# Editing a nanobody against ClpS

A tryptophan on a strand of ClpS offers a binder a broad aromatic face, with another tryptophan, a loop and charged side chains filling out the site. This target is the ATP-dependent Clp protease adapter protein from Micrococcaceae. The structures here are computed, and every effect on binding comes from calculation, not experiment.

Target sequence: MSVLTSHDPTAPRAAGPAPGEAVPGGATDTAVLERPREDLALDRPWNVVVWNDPVNLMSYVAYVFRTHFGYSESRAHRLMLEVHERGRSVVATGTREKAELHVGAMHGYGLWATLEQAED

Starting nanobody: EVQLVESGGGQVETGGSLRLSCQASGSFFSIYGFAWFRQRPGKEREFVATINTKTDRTTYGSSVKGRFTISRDNAKSTVYLQMNSLKPEDTAVYYCYAILFVRNSWGQGTQVTVSS

Computed backbone of the complex, before any changes:
């Protein structure tokens, strides 16, 4: 599974506020509170949408999903079939920043991709 | 922000033709493409056609391929769906859809009814 696993392994842990290390400026207890699960989860997820484009072979599209996202062959094939048969597919979800990186990567692979916020 | 207004819907007999229009306004920067979707009675919204505005490449849903044609007229900021050889199964609300990089925009929909 890629960097998009269920946890945020890059979240700043208490590296800066290690026990006994004072934080100049008086913000000693806010670093942990700035990342409460509830606060971070208030942002609705963002969708990475790949659109069908006849210039791209189906096998190439599945290859991109497998290699970039680390998906199984079956999952990558299913997403590719959604793109082909339904005109588009939501191939990943995540924070806006992560979804933007994925859309940029899809563009680098030559896929037609956009970003949209998930609906209620 | 892009605003979309559909027109051209109505009632037509089996075998007939209609042309739907979608007038786009408000956007100046990056409309990547347009699509038509439809929602048939009791069904989920389904893909009908797309056009990529940079390449003019088009795609179609399997049930409409060969009968429907998506096109656009940049001078009129208008996207069309020419629907030929209409069948009762094509009865649906048809939605125009603007494909933007970050955000997408739907039209209000226009009813097409194909009678036997």
């Amino acid at each position: 599974m890629s960097v998009l696993t269920s946890h945020d392994p890059t979240a700043p842990r208490a590296a800066g506020p290690a026990p006994g290390e004072a934080v100049p400026g008086g913000a000693t207890d806010t670093a942990v509170l700035e990342r409460p699960r509830e606060d971070l989860a208030l942002d609705r997820p963002w969708n990475v949408v790949v659109w069908n484009d006849p210039v791209n072979l189906m096998s190439y599209v599945a290859y991109v999903f497998r290699t970039h996202f680390g998906y199984s062959e079956s999952r990558a094939h299913r997403l590719m079939l959604e793109v082909h048969e339904r005109g588009r597919s939501v191939v990943a979800t995540g924070t806006r920043e992560k979804a933007e990186l994925h859309v940029g990567a899809m563009h680098g692979y030559g896929l037609w991709a956009t970003l949209e916020q998930a609906e209620d | 922000e892009v605003q979309l207004v559909e027109s051209g819907g109505g009632q037509v007999e089996t075998g007939g033709s209609l042309r739907l229009s979608c007038q786009a306004s408000g956007s100046f920067f990056s409309i990547y493409g347009f699509a038509w979707f439809r929602q048939r009675p009791g069904k989920e919204r389904e893909f009908v056609a797309t056009i990529n505005t940079k390449t003019d490449r088009t795609t179609y849903g399997s049930s409409v391929k060969g009968r429907f044609t998506i096109s656009r007229d940049n001078a009129k900021s208008t996207v069309y769906l020419q629907m030929n050889s209409l069948k009762p199964e094509d009865t649906a609300v048809y939605y125009c859809y603007a494909i933007l990089f970050v955000r997408n925009s739907w039209g209000q929909g226009t009813q097409v009814t194909v009678s036997s």

Numbering is sequential along each chain, not by an antibody scheme, and residues are the binder's unless assigned to the target. At the start, Ile99 in CDR3 rests against target Trp51 and Trp112, while Arg57 in CDR2 forms a salt bridge with target Asp53.

## Y32L and N104K

What do leucine in CDR1 and lysine in CDR3 do? The mutant underperforms the start in silico. Leu32 loses tyrosine's faint contact with target His107, and the pose shifts. Lys104 drops asparagine's hydrogen bond to target Glu116 and, despite its opposite charge, finds no lasting contact.

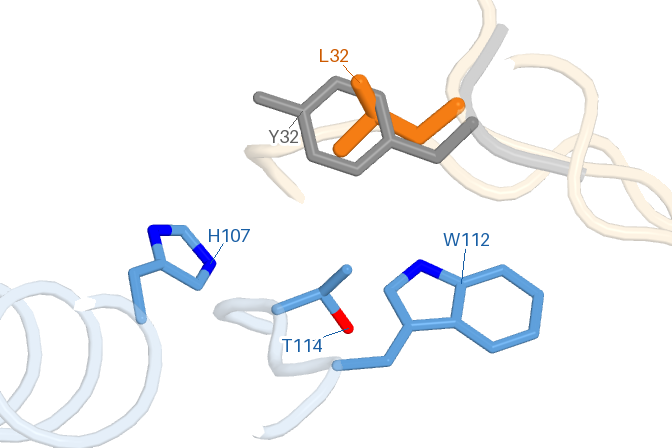
Y32L is shown with the old side chain gray, the new one orange, and target His107, Trp112 and Thr114 blue. Here and below, any dashes link polar atoms that lie close in one sampled model; the text counts only contacts that most of the models share.

## Y32F and L100R

How do phenylalanine and arginine fare? They come out behind in the prediction. Phe32 no longer brushes target His107, and Arg100 merely grazes target Thr114 and Leu115. Such marginal changes do not explain the result.

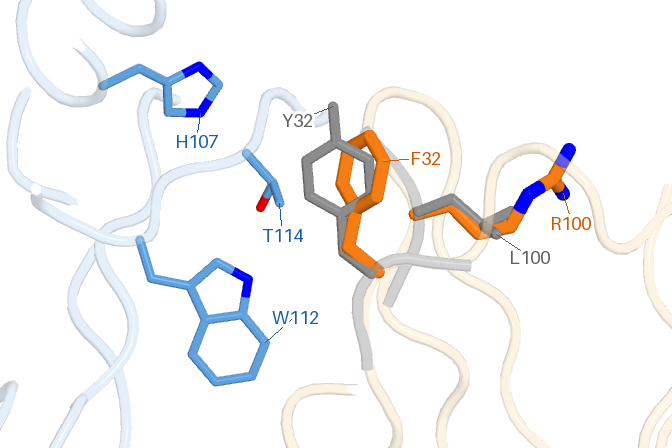
Y32F and L100R appear with target His107, Trp112 and Thr114.

## Y32L and R103S

What if Leu32 accompanies serine at 103? This mutant outperforms the start in silico and becomes the running best. Arg103 only skimmed target Leu115, whereas Ser103 makes a backbone hydrogen bond with it. The pose shifts, Leu32 stays peripheral, and Thr50 leaves target Trp112. A smaller side chain may let CDR3 approach the strand, though neither edit is isolated.

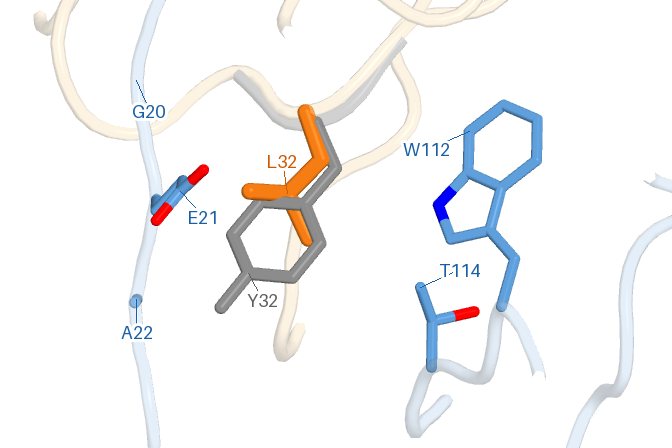
Y32L, with the old binder laid onto the new pose, appears near target Trp112 and Thr114.

## F28T, L32I, R57G and F101A

What happens with edits in all three loops? The mutant draws about level with the running best in the prediction and is not kept. Gly57 gives up the salt bridge, while Ala101 loses packing against target Val103 and His107 but retains its backbone bond to target Leu115. Positions 28 and 32 still contribute little contact. In the shifted pose, Thr59 trades target Pro54 for Asp53, which hardly explains why the losses are tolerated.

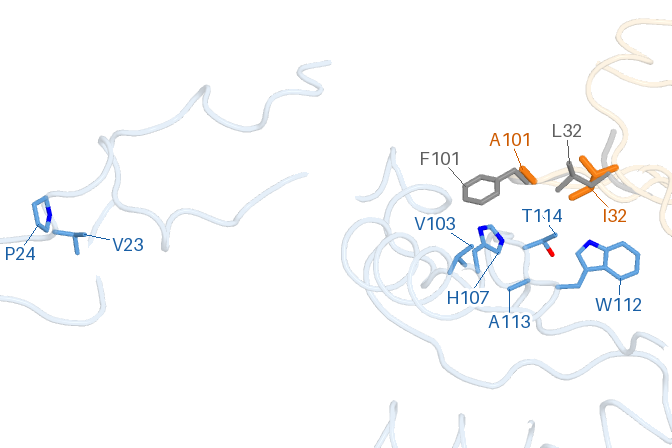
F101A and L32I appear with target Val103, His107, Trp112 and Thr114.

## N52S and I99N

How does this polar pair compare? It falls far behind in the prediction, with no reliable pose. Asn52 lay against target Trp112, and Ile99 against both tryptophans. An amide is plausibly a poor substitute for hydrocarbon beside those rings.

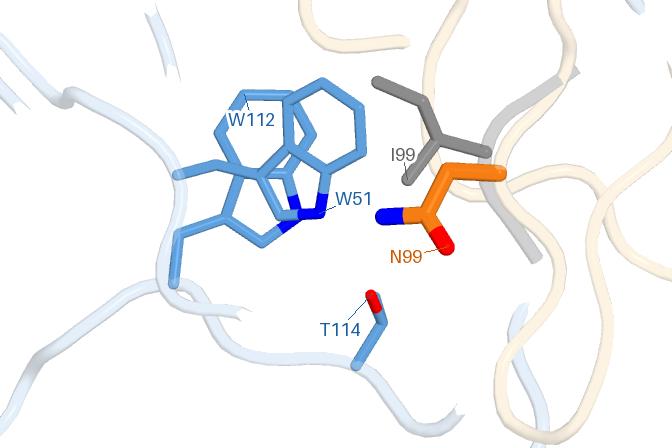
I99N, laid onto the earlier design's pose, appears with target Trp51 and Trp112.

## F34H and I99V

And histidine at 34 with valine at 99? The mutant underperforms by a wide margin in silico. The pose shifts, yet Val99 still meets both target tryptophans, and position 34 remains without stable target contact. Valine may fill the space less well, or His34 may disturb the nanobody's core; the contacts cannot tell us.

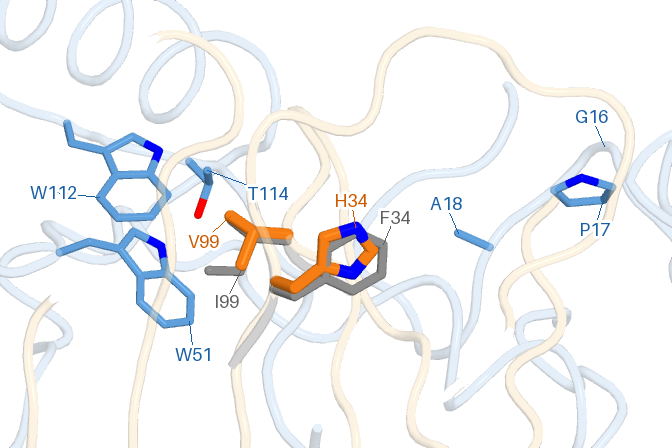
I99V and F34H appear with target Trp51, Trp112 and Thr114.

## Y97F and F101L

What follows from these CDR3 edits? The pair comes out ahead in the prediction and becomes the running best. Phe97 stays against target Trp51 but, lacking a hydroxyl, loses hydrogen bonds to target Arg88 and Glu116. Leu101 keeps its backbone bond while releasing target Val103 and His107. The pose shifts and Phe37 leaves target Trp51, so the contacts leave the gain unexplained.

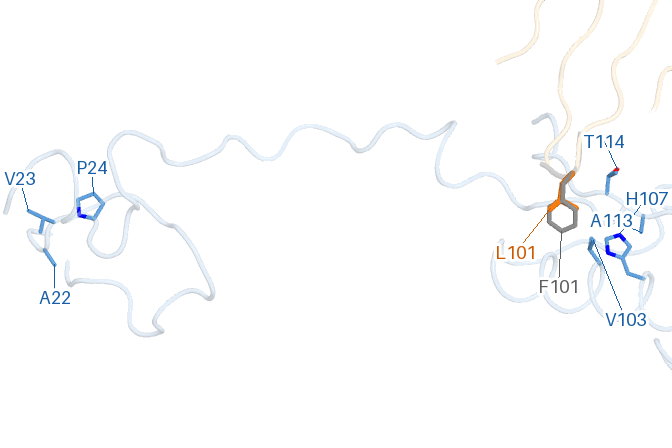
F101L appears with target Val103, His107 and Thr114.

## I51L, R57E, F97L and I99Y

Where do these edits leave the design? Far behind in the prediction. Glu57 replaces the salt bridge with a charge that target Asp53 should repel, retaining contact only with target Val55. Leu97 and Tyr99 keep their tryptophan contacts, and Leu51 still skims target Trp112. As the pose shifts, Phe37 and Trp106 displace Thr50 on target Trp51. Charge reversal and extra bulk at 99 are both suspects.

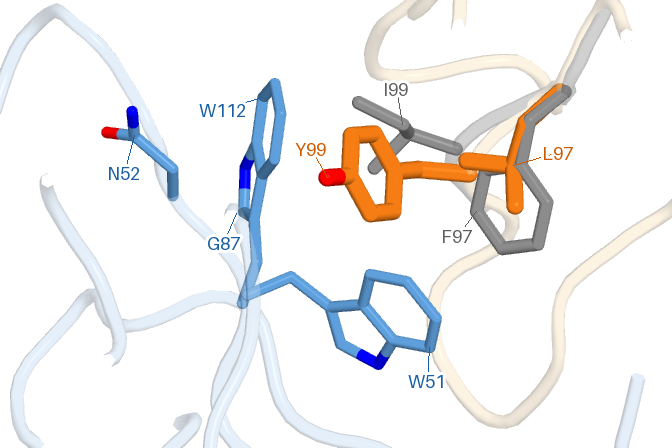
I99Y and F97L, with the old binder laid onto the new pose, appear near target Trp51 and Trp112.

## T50M, N52W, I99M and L101N

What about this set across CDR2 and CDR3? It underperforms heavily in silico, and its placement is uncertain. Thr50, Asn52 and Ile99 lined the target tryptophans, where longer or larger replacements may not fit. Whether Asn101 preserves leucine's backbone bond is unknown.

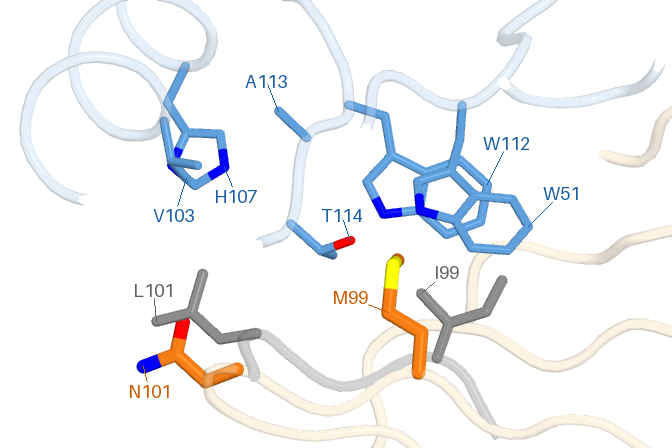
I99M and L101N, laid onto the earlier design's pose, appear with target Trp51, His107 and Trp112.

## F29S, F97Y, V102R and N104G

How does the design take these changes? The mutant outperforms the running best in silico and replaces it. Val102 lay against target Trp46 and Leu115. Arg102 keeps the Leu115 contact and adds a salt bridge to target Glu100, although it nears the like charge of target Arg96. Tyr97 restores the hydrogen bond to target Glu116. Gly104 sheds only a faint contact, and position 29 has no steady one either way. The new polar pairings plausibly help, but neither is tested alone.

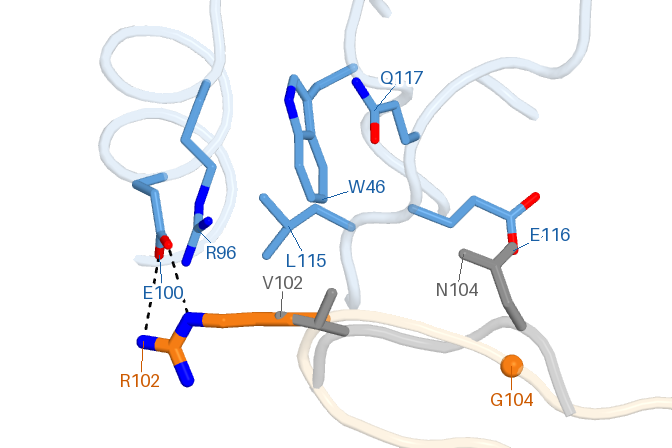
V102R and N104G appear with target Trp46, Arg96, Glu100, Leu115 and Glu116.

## G33S and R57P

What do serine and proline bring? The mutant comes out far behind in the prediction, without a trustworthy pose. Proline cannot make arginine's salt bridge to target Asp53 and restricts the backbone. Ser33 adds a side chain where glycine grazed target Trp112. Since an earlier mutant tolerated Gly57, strain or crowding may matter more than lost charge.

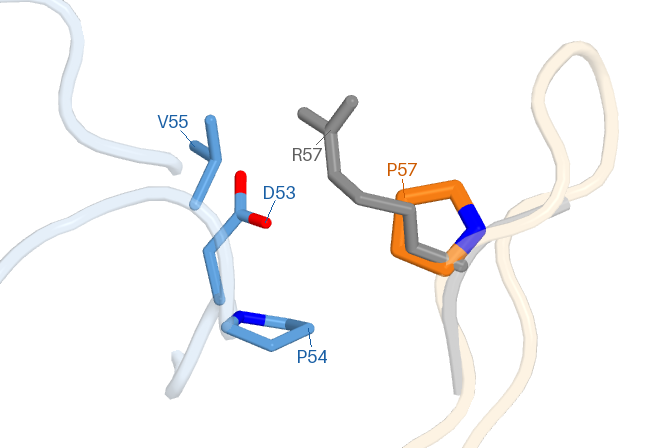
R57P, laid onto the earlier design's pose, appears with target Asp53, Pro54 and Val55.

## R57H and L100N

How do histidine and asparagine perform here? They underperform sharply in silico. His57 still lies against target Pro54 and Val55 but loses the salt bridge, while Asn100, like leucine, hardly reaches target Thr114. The pose shifts, and Tyr97 and Ser103 lose their hydrogen bonds, so the cost may be spread across the interface.

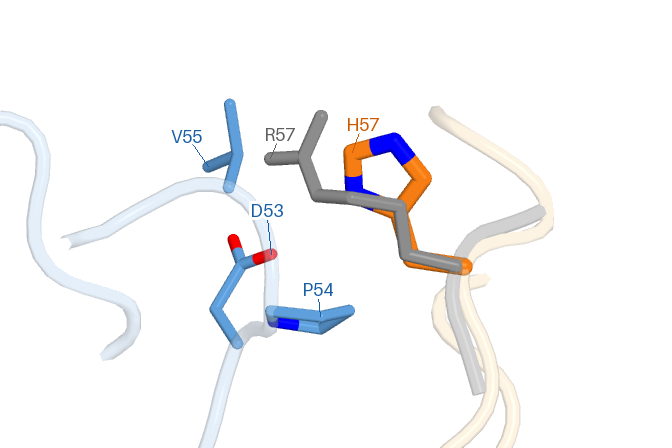
R57H, with the old binder laid onto the new pose, appears beside target Asp53, Pro54 and Val55.

## T59P and L101M

What about proline at 59 with methionine at 101? The pair comes out behind in the prediction. Pro59 keeps threonine's contacts with target Asn52 and Pro54, and Met101 adds target His107 to its backbone bond. The contacts offer no explanation, though proline may distort the local backbone.

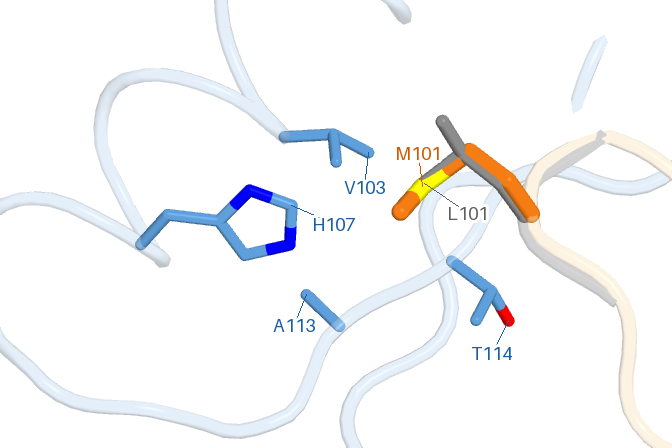
L101M appears with target Val103, His107 and Thr114.

## T59N and I99N

What does asparagine do at both positions? The mutant underperforms greatly in silico, and no dependable pose emerges. Thr59 lay on target Asn52 and Pro54, and Ile99 on the tryptophans. Both Asn99 mutants fare this way, suggesting that the rings prefer a nonpolar partner.

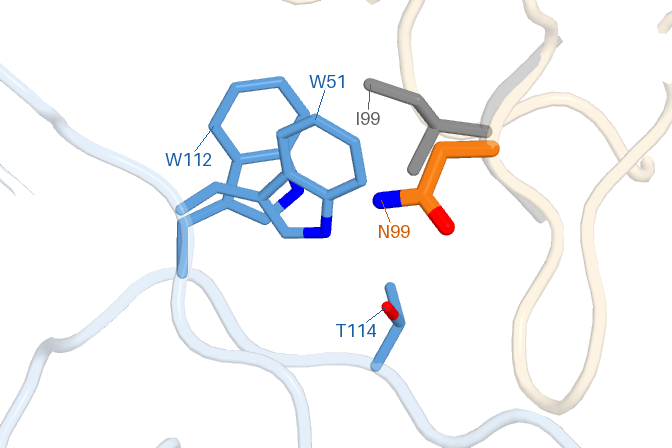
I99N, laid onto the earlier design's pose, appears with target Trp51, Trp112 and Thr114.

## Y97W and S103I

How do larger residues fare at these positions? They land far behind in the prediction, with the pose unresolved. Trp97 lacks the hydroxyl that reached target Glu116 and may crowd target Trp51. Branched Ile103 could hinder serine's former backbone pairing with target Leu115.

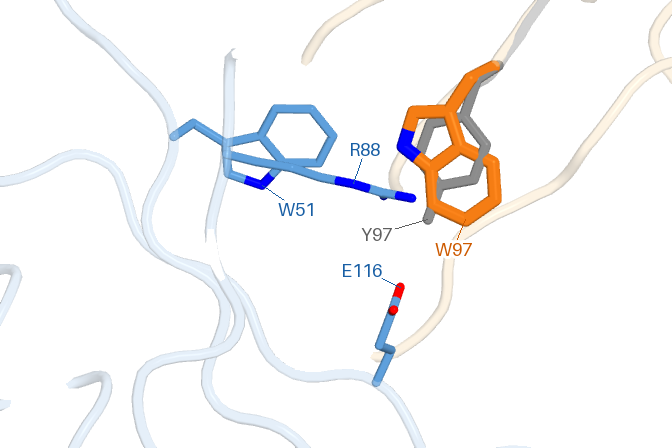
Y97W, laid onto the earlier design's pose, appears with target Trp51, Arg88 and Glu116.

## L32I, A35R, I51L and L100Y

What comes of this combination? The mutant underperforms severely in silico and has no convincing pose. All the replaced residues touched the target only lightly. Arg35 is one suspect, putting a long, charged side chain where alanine sat beside target Trp51.

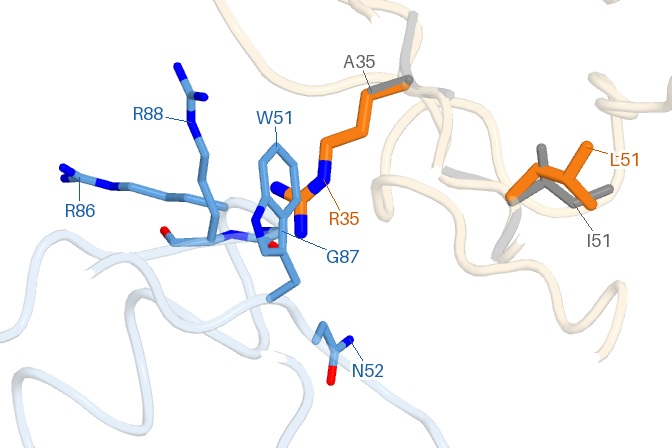
A35R and I51L, laid onto the earlier design's pose, appear with target Trp51, Arg86 and Arg88.

## L32W and L100F

What if both leucines become aromatic? The prediction is essentially a tie, and the running best stands. Trp32 exchanges light contacts for packing on target His107, Phe100 only brushes target Thr114, and Thr50 regains target Trp112. Added contact here brings no evident predicted benefit.

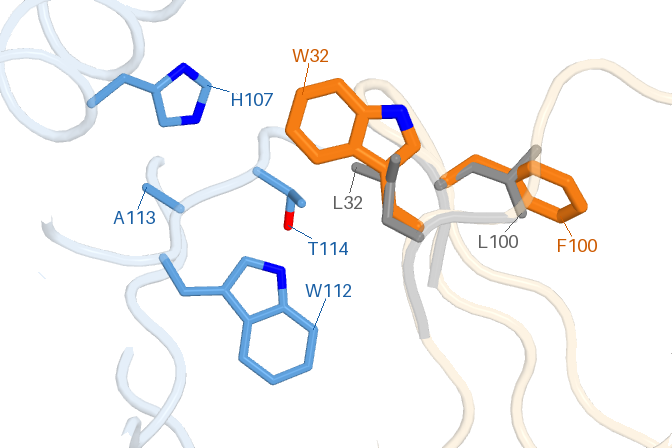
L32W and L100F appear with target His107, Trp112 and Thr114.

## N52Y, I99L, R102K and S103K

How does this mixture compare? It comes out far behind in the prediction, lacking a credible pose. Tyr52 and Leu99 reshape the surface that met the target tryptophans. Lys102 keeps the charge that paired with target Glu100, while Lys103 restores length beside target Leu115. No single edit can be blamed.

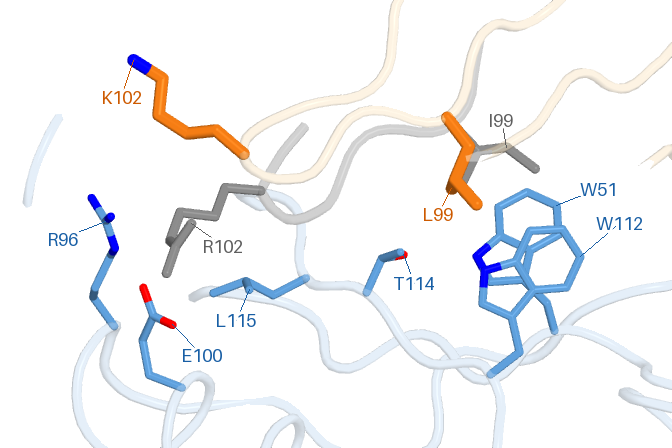
R102K and I99L, laid onto the earlier design's pose, appear with target Trp51, Glu100, Trp112 and Leu115.

## What this target wants

The overall best carries F29S, Y32L, F101L, V102R, R103S and N104G, with position 97 back to tyrosine. It far outperforms the start in silico, and its interface is predicted with confidence.

Final nanobody: EVQLVESGGGQVETGGSLRLSCQASGSFSSILGFAWFRQRPGKEREFVATINTKTDRTTYGSSVKGRFTISRDNAKSTVYLQMNSLKPEDTAVYYCYAILLRSGSWGQGTQVTVSS

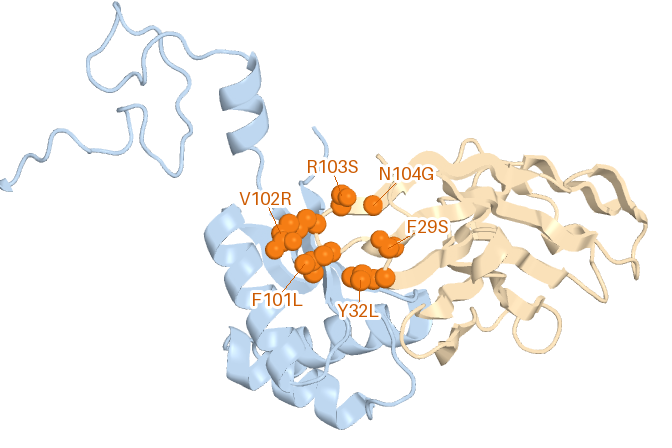
The final complex shows the target pale blue, the binder pale orange, and side chains that differ from the start as orange spheres.

The predictions favor a close fit around target Trp51 and Trp112, supplied by Ile99 with Thr50, Asn52 and an aromatic residue at 97. Every mutant replacing Ile99 falls far behind, though always with other edits present. Tyrosine at 97 also reaches target Glu116.

They favor backbone pairing with target Leu115, through leucine at 101 and a small residue at 103, with arginine at 102 facing target Glu100. Arg57 and Thr59 cover the target loop around Asp53, although that salt bridge appears dispensable in one mutant. Framework Phe37 and Phe47 rest on target residues 86 to 88.

The predictions argue against polar or bulky residues at 99, bulk at 35, 52 or 103, negative charge at 57, and proline at 57 or 59. These cautions are inferences from combined edits, and whether any design really binds remains unknown.